# Designing a nanobody against a bacterial tetratricopeptide repeat protein

A proline at the start of a helix marks the binding site on this bacterial tetratricopeptide repeat protein, with hydrophobic and acidic side chains nearby. The binder is a nanobody. All structures here, and every gain, loss or tie, come from computation rather than measurement.

Target sequence: MDPEDLADEYVRKADTLAAAKRYEEALGVYDMAVGVYPDCTEAWTGKGNVLRLQGKRREALECVESALEIGLSPVAETLRDILVDELRREGVIR

Starting nanobody: QVQLQESGGGLVQAGGSLRLSCAVSGSIFSFNLVGWYRQAPGKQREFVASINSGGSTLYRDSVKGRFTISRDNAKNTVYLQMNSLKPEDTAVYYCNAARLSGSGGGLFEDYWGQGTQVTVSS

In silico complex, binder last:
């Protein structure tokens, strides 16, 4: 199985764990996805959103920025906007 | 259930303009991201333009300055104004609407329209 296909399989598993609110397990599986295919945009955005749900918004933003460095991603741009807005409402950034 | 209906495609000469519309059933406010993709024969589907719920827009580099995405929230409709059309813009154009899943799995749920043909003759 090529690395991109394997990473996609990991993303599907991680998404399932995240949907069950098993966040630490989901993060571990997203990390496996980026480990086999570092350019897996969906793994970075998925990890970022789980970190956001845990309240770790600065860490989430780092993941989203990694997705955006790979290439165009409307999903990553939108998640970044959500995170920036949440951080501003909390007074963490300007 | 969510339905997306595109309209406004057709045949136009190079340099011409078209405006695509995407009517979203229900409320467009339930989506974080609405946008346009296109697929030419023998090619992979590619991103064209998007607008998110905060009004931020994103464009494929090859269409910047020629295409403008906008939305009319009262009509639950997203528009793609396409100016200075080129033969390479010929494709089926698809509307996509996406939202964060309620479970928060990091995956946007998305919905696709049926597509509208745009053909640009030289």
């Amino acid at each position: 199985m090529d690395p991109e296909d394997l990473a996609d399989e990991y993303v599907r598993k991680a998404d399932t764990l995240a949907a069950a609110k098993r966040y630490e397990e989901a993060l571990g599986v997203y990390d496996m996805a980026v480990g086999v295919y570092p350019d897996c945009t969906e793994a970075w955005t998925g990890k970022g959103n789980v970190l956001r749900l845990q309240g770790k918004r600065r860490e989430a933003l780092e993941c989203v920025e990694s997705a955006l460095e790979i290439g165009l991603s409307p999903v990553a741009e939108t998640l970044r906007d959500i995170l920036v807005d949440e951080l501003r409402r909390e007074g963490v950034i300007r | 259930q969510v339905q997306l209906q595109e309209s406004g495609g057709g045949l136009v000469q190079a340099g011409g303009s078209l405006r695509l519309s995407c009517a979203v059933s229900g409320s467009i406010f339930s989506f974080n991201l609405v946008g346009w993709y296109r697929q030419a024969p023998g090619k992979q589907r590619e991103f064209v333009a998007s607008i998110n719920s905060g009004g931020s827009t994103l464009y494929r580099d090859s269409v910047k300055g020629r295409f403008t995405i906008s939305r009319d929230n009262a009509k639950n409709t997203v528009y793609l104004q396409m100016n200075s059309l080129k033969p390479e813009d010929t494709a089926v154009y698809y509307c996509n609407a996406a939202r964060l899943s309620g479970s928060g799995g990091g995956l946007f749920e998305d919905y696709w329209g049926q597509g509208t043909q745009v053909t640009v003759s030289s």

Numbering is sequential along each chain and follows no antibody scheme. At the start, the nanobody's Leu33, Phe47 and Leu58 surround that proline, target Pro74, while its Asn52 and Ser56 hydrogen-bond to target Asp81. All mutations are in the nanobody, whose binding loops are CDR1, CDR2 and CDR3. Each variant is made from and compared with the baseline, the best design so far.

## 1. L100I

Q: What does L100I do in CDR3?

A: It is predicted to be tolerated, and the baseline stays. Leucine rests against target Ile82, and isoleucine also reaches target Leu79. However, the binder's Phe108 loses its packing against target Thr78, so the gain and loss may cancel.

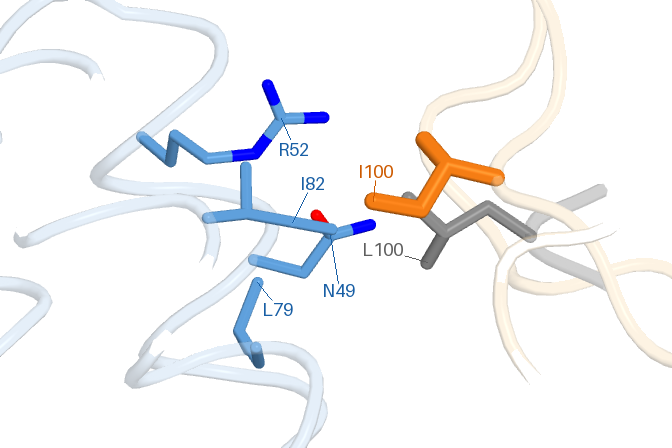
L100I beside target Asn49, Arg52, Leu79 and Ile82, with the old side chain gray, the new one orange and target residues blue. In every panel, a dashed line is a polar contact in that particular model; the text goes by what most predictions agree on, which may be fewer bonds.

## 2. G105S

Q: How does G105S, a small polar addition to CDR3, fare?

A: It ranks about level and is not kept. Glycine only grazes target Ala18 and Ala19, whereas serine settles against Ala19, a contact that seems to add little.

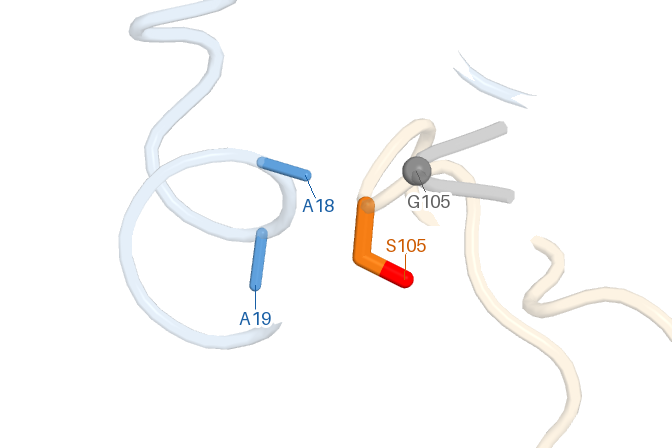
G105S near target Ala18 and Ala19, with the old binder laid onto the new pose.

## 3. Y59L

Q: What happens when Y59L removes an aromatic ring from CDR2?

A: Predicted affinity hardly moves, so tyrosine stays. It only brushes target Leu72, and leucine has no stable target contact, suggesting there is little to lose here.

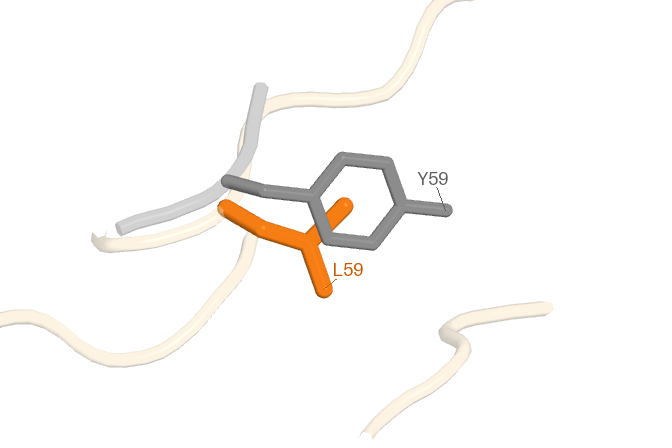
Y59L, with no target residue close enough to be drawn.

## 4. L33I/L58I

Q: What follows from L33I/L58I, in CDR1 and CDR2?

A: The pair ranks far lower and is dropped. In the baseline, binder Leu33 lies against target Pro74 and Val75, and binder Leu58 against target Leu72 and Pro74. The variant cannot be placed reliably on the target. Isoleucine branches closer to the backbone and may fit poorly around the proline, but neither mutation can be singled out.

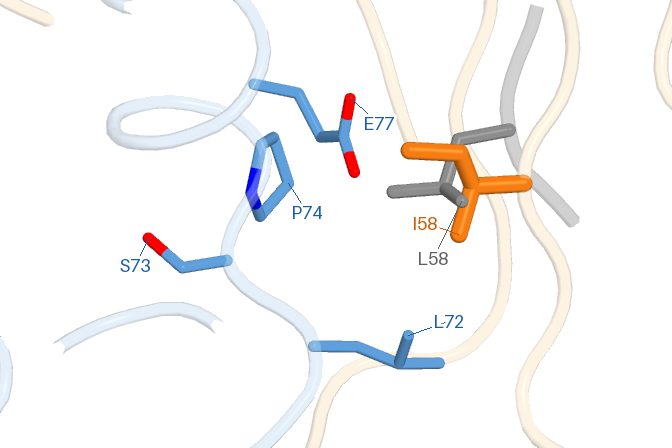
L58I beside target Leu72, Ser73, Pro74 and Glu77.

## 5. L100H

Q: How does CDR3 respond to L100H?

A: Predicted affinity falls sharply, and leucine stays. Its packing against target Ile82 gives way to a complex of uncertain geometry. Since isoleucine is tolerated here, this spot probably prefers an aliphatic side chain to a polar ring.

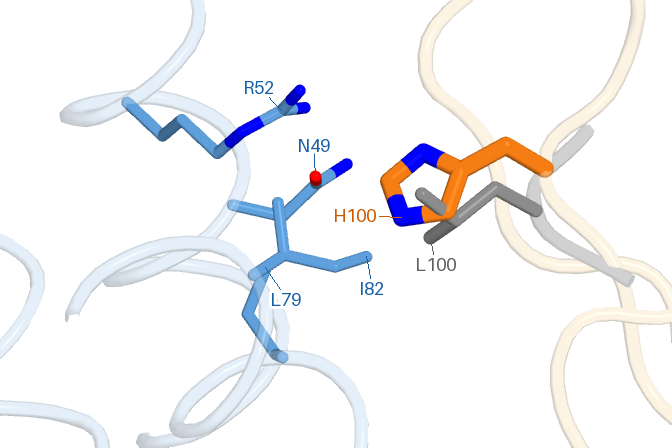
L100H near target Asn49, Arg52, Leu79 and Ile82.

## 6. S50V/G104D

Q: What is the effect of S50V/G104D, in CDR2 and CDR3?

A: It is predicted to be severely damaging and is discarded. Binder Ser50 and Gly104 lightly touch target Pro74 and Ala18, respectively, and the variant has no dependable pose. Either larger side chain could crowd the target, though their effects cannot be separated.

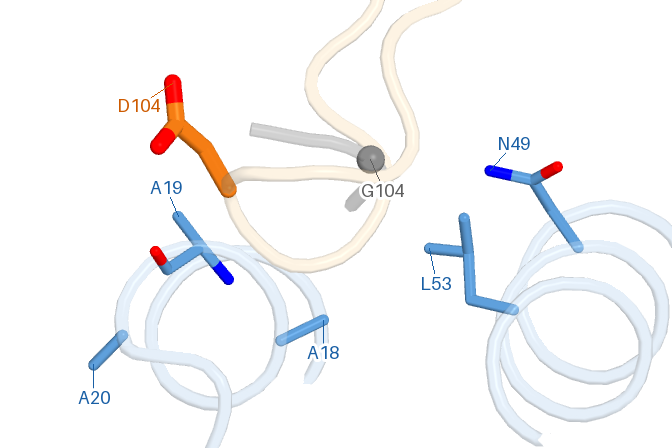
G104D near target Ala18, Ala19, Ala20, Asn49 and Leu53, with the variant laid onto the earlier design's pose.

## 7. S56T

Q: What does the extra methyl group of S56T do in CDR2?

A: The variant ranks higher and becomes the baseline. Serine's hydrogen bond to target Asp81 gives way to a faint touch from threonine, while binder Ser50 now packs against target Pro74. A subtle reseating of the loop may help, but the contacts at the mutated position do not explain the gain.

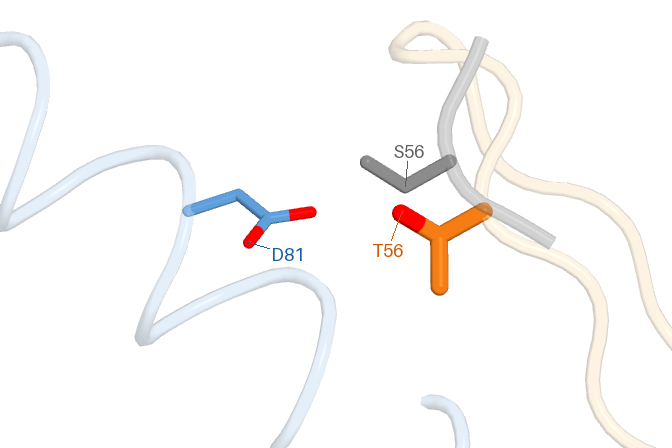
S56T beside target Asp81.

## 8. L107Y

Q: How does L107Y, an aromatic substitution in CDR3, compare?

A: It ties with the baseline and is not adopted. Binder Leu107, which initially packs against target Asp15, now only skims target Asn49. Tyrosine lies against target Asp15 and Ala19, yet the added contact brings no clear predicted benefit.

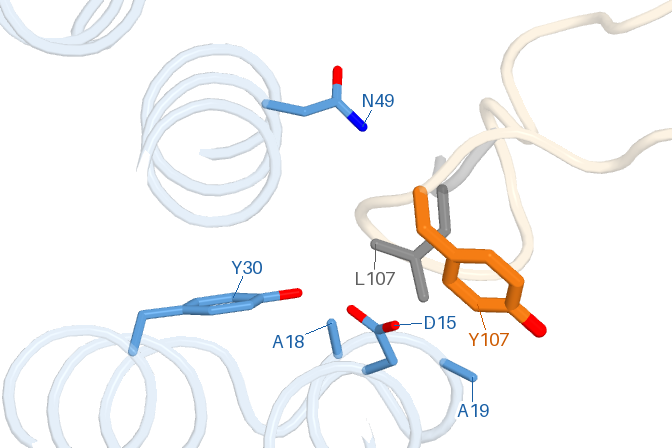
L107Y among target Asp15, Ala18, Ala19, Tyr30 and Asn49.

## 9. T57I

Q: What comes of T57I in CDR2?

A: Predicted affinity is essentially unchanged, and threonine remains. Neither side chain keeps a consistent contact with the target, which probably explains the indifference.

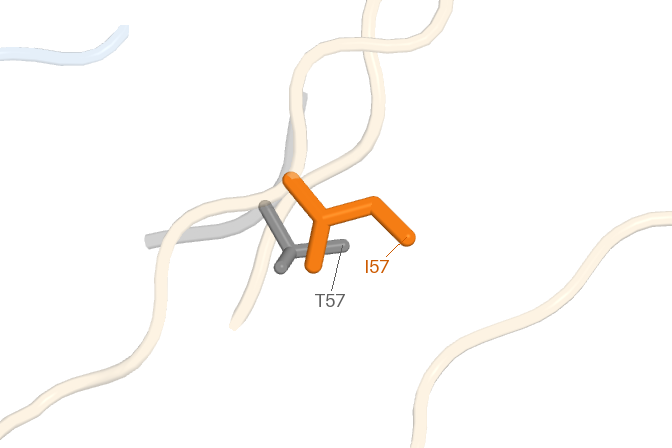
T57I, with no target residue near enough to show.

## 10. G54A

Q: What happens when G54A gives a CDR2 glycine a side chain?

A: The mutation is predicted to be advantageous and joins S56T in the baseline. Glycine makes no lasting target contact, whereas alanine packs against target Asp81. Even a charged residue offers surface for a methyl group to rest on, and alanine may also make the loop less flexible.

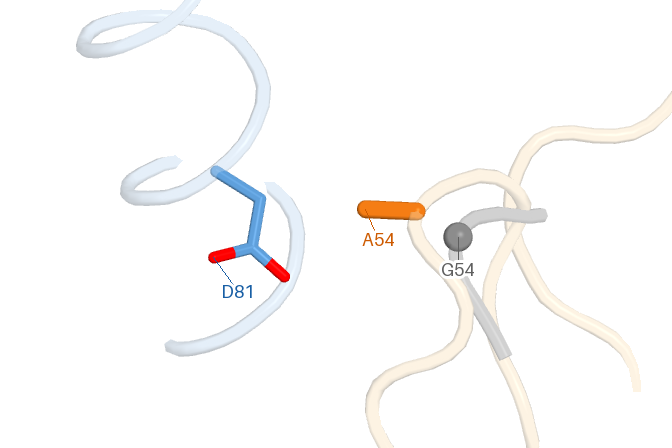
G54A beside target Asp81.

## 11. Y59S

Q: Where does Y59S, a much smaller side chain in CDR2, rank?

A: It ranks alongside the baseline and is set aside. Tyrosine and serine both just brush target Leu72. Together with Y59L, this suggests the ring contributes little to the interface.

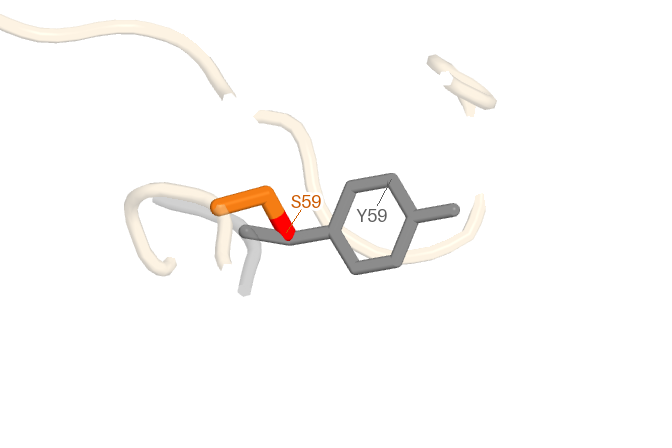
Y59S, with no target residue within drawing range.

## 12. S50L

Q: What does S50L do in CDR2?

A: Predicted affinity falls steeply, so serine is retained. It sits at the edge of contact with target Pro74 in this baseline, and with leucine no trustworthy pose emerges. Limited room beside the proline would account for this and also fits the result for S50V/G104D.

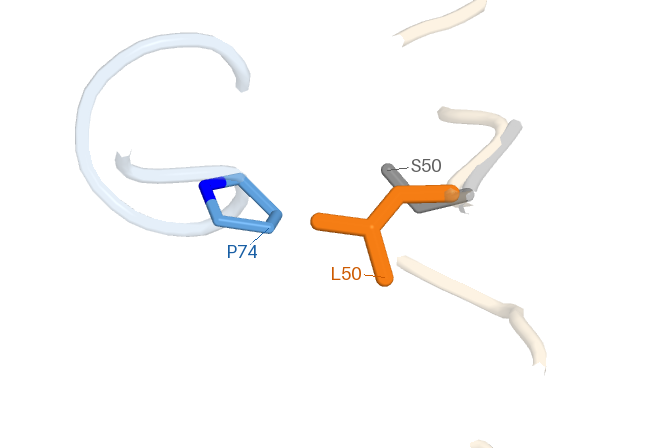
S50L beside target Pro74, with the variant laid onto the earlier design's pose.

## 13. L33V

Q: How does L33V, a shorter side chain in CDR1, fare?

A: It is predicted to be tolerated but is not carried forward. Leucine packs against target Pro74 and Val75, while valine only grazes target Pro74 and Thr78. Binder Thr56 gains packing against target Glu77, and binder Leu58 loses it against target Leu72. The interface appears to absorb the smaller residue through modest adjustments.

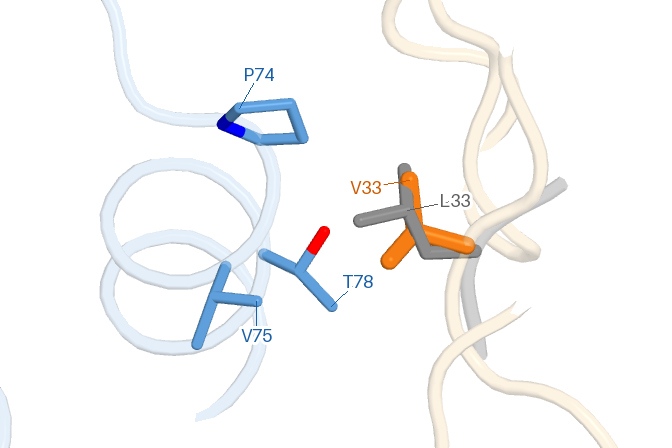
L33V near target Pro74, Val75 and Thr78.

## 14. L33K

Q: What if L33K puts a positive charge at that CDR1 position?

A: The variant ranks lower and is rejected. Lysine trades leucine's packing against target Pro74 and Val75 for a salt bridge to target Asp81, and the pose shifts. Binder Tyr37 replaces binder Phe47 against target Leu72 and Pro74. Binder Asn32 gains packing against target Thr78, but binder Asn52 loses its hydrogen bond to that residue. The new charge pair apparently does not repay the disruption.

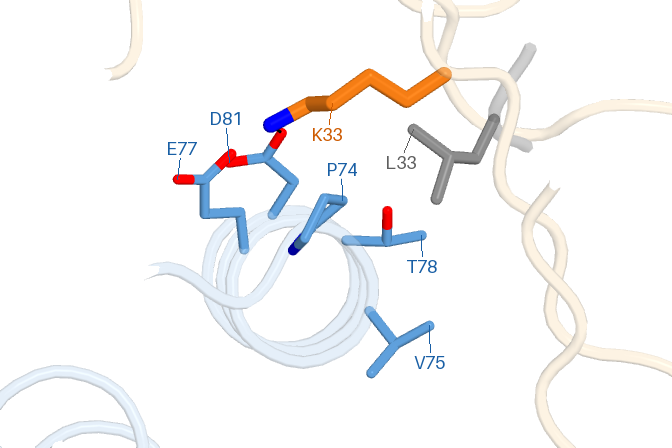
L33K with target Pro74, Val75, Glu77, Thr78 and Asp81.

## 15. N52Y

Q: What is the result of N52Y in CDR2?

A: It is predicted to be highly damaging, and asparagine stays. The asparagine hydrogen-bonds to target Thr78 and Asp81 and packs against Thr78, whereas the variant's placement is uncertain. Tyrosine is probably too bulky to reproduce the close polar fit of a small amide.

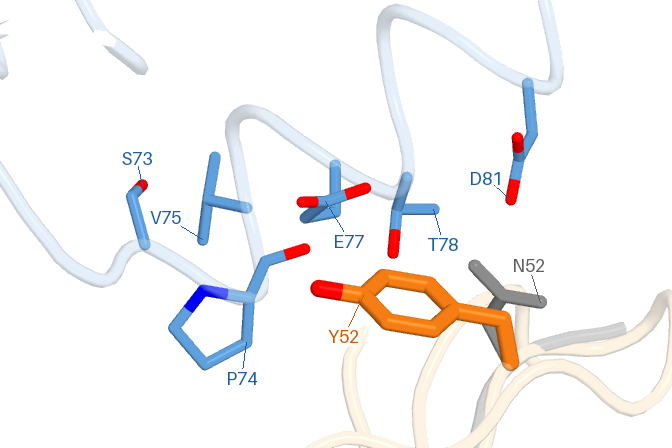
N52Y near target Pro74, Glu77, Thr78 and Asp81, with the variant laid onto the earlier design's pose.

## 16. L107Y

Q: How does L107Y in CDR3 behave now that G54A is present?

A: Again the ranking barely changes, and leucine is kept. As before, a light touch on target Asn49 becomes packing against target Asp15 and Ala19, which seems to offer no net advantage.

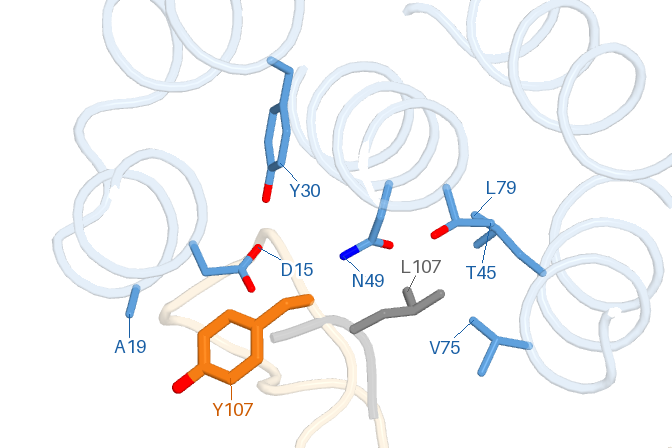
L107Y among target Asp15, Ala19, Tyr30, Asn49 and Leu79.

## 17. N32D

Q: What does the negative charge of N32D do in CDR1?

A: Predicted affinity holds about steady, leaving the baseline as it is. Both side chains merely skim target Thr78 and Ile82. Packing against Thr78 passes from binder Phe108 to binder Leu100, apparently an even exchange.

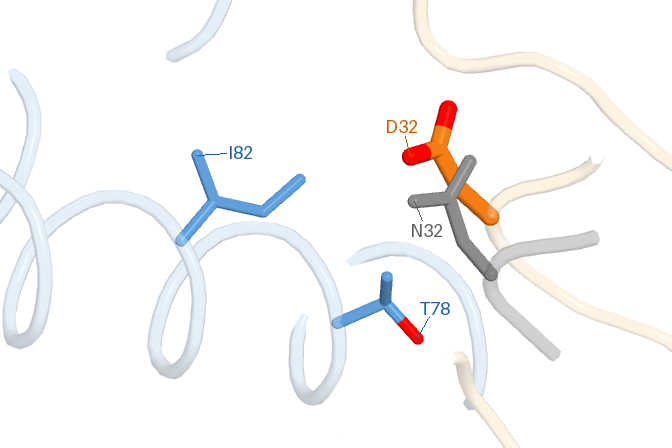
N32D near target Thr78 and Ile82.

## 18. G102D/G106K

Q: What happens when G102D/G106K places opposite charges in CDR3?

A: Predicted affinity rises, and both mutations are kept. Binder position 102 has no stable target contact before or after. Binder Lys106, unlike the glycine it replaces, lightly touches target Asp15 and Asn49, and binder Phe108 gains packing against target Ile82. Replacing the glycines may steady the loop, and lysine may be drawn toward the target's aspartate, but neither mutation can take the credit alone.

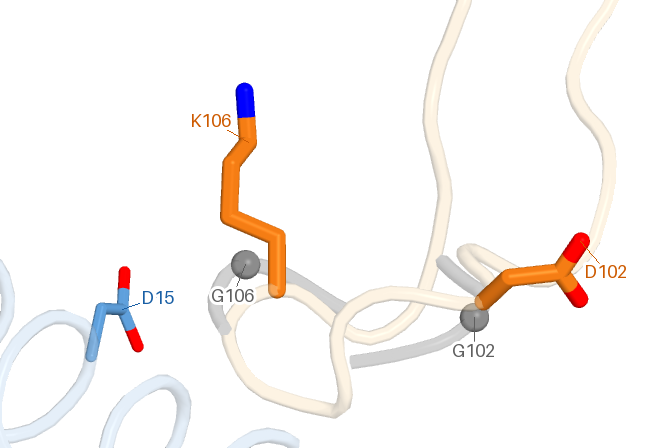
G102D/G106K with target Asp15.

## The resulting design

The best design carries G54A/S56T/G102D/G106K. It ranks far higher than the starting nanobody, and its interface is predicted with confidence.

Final sequence: QVQLQESGGGLVQAGGSLRLSCAVSGSIFSFNLVGWYRQAPGKQREFVASINSAGTTLYRDSVKGRFTISRDNAKNTVYLQMNSLKPEDTAVYYCNAARLSDSGGKLFEDYWGQGTQVTVSS

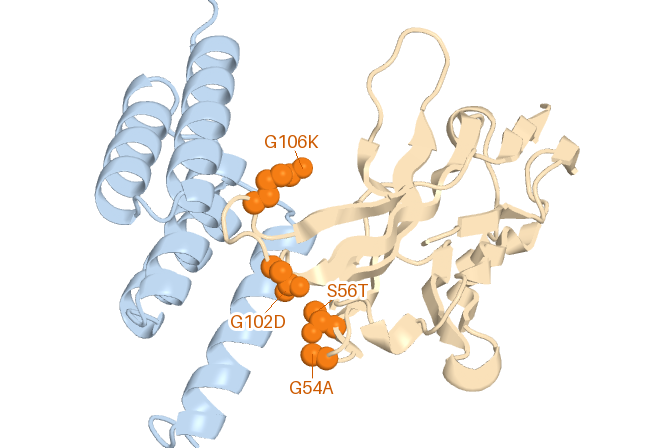
The whole final complex, with the target pale blue, the binder pale orange and side chains that differ from the start as orange spheres.

## What this target wants from a binder

The predictions favor a hydrophobic cradle around target Pro74 and its neighbors Leu72 and Val75, built from binder Leu33, Phe47 and Leu58, with a small residue, Ser50, alongside. At target Thr78 and Asp81 they favor compact CDR2 side chains. Binder Asn52 hydrogen-bonds to both, while binder Ala54 packs against the aspartate and binder Thr56 hydrogen-bonds to it in the final model.

In CDR3, hydrophobic side chains carry the modelled interface. Binder Leu100 meets target Ile82, binder Leu107 meets target Asn49 and Leu79, and binder Phe108 spans target Val75, Thr78 and Ile82. The binder's Asp102 and Lys106 are favored as a pair, while its positions 32, 57, 59, 105 and 107 are indifferent to the substitutions tried.

The predictions argue against bulk at binder positions 50 and 52, a polar ring at 100, and lysine at 33, even when it forms a salt bridge. They also disfavor the combinations L33I/L58I and S50V/G104D.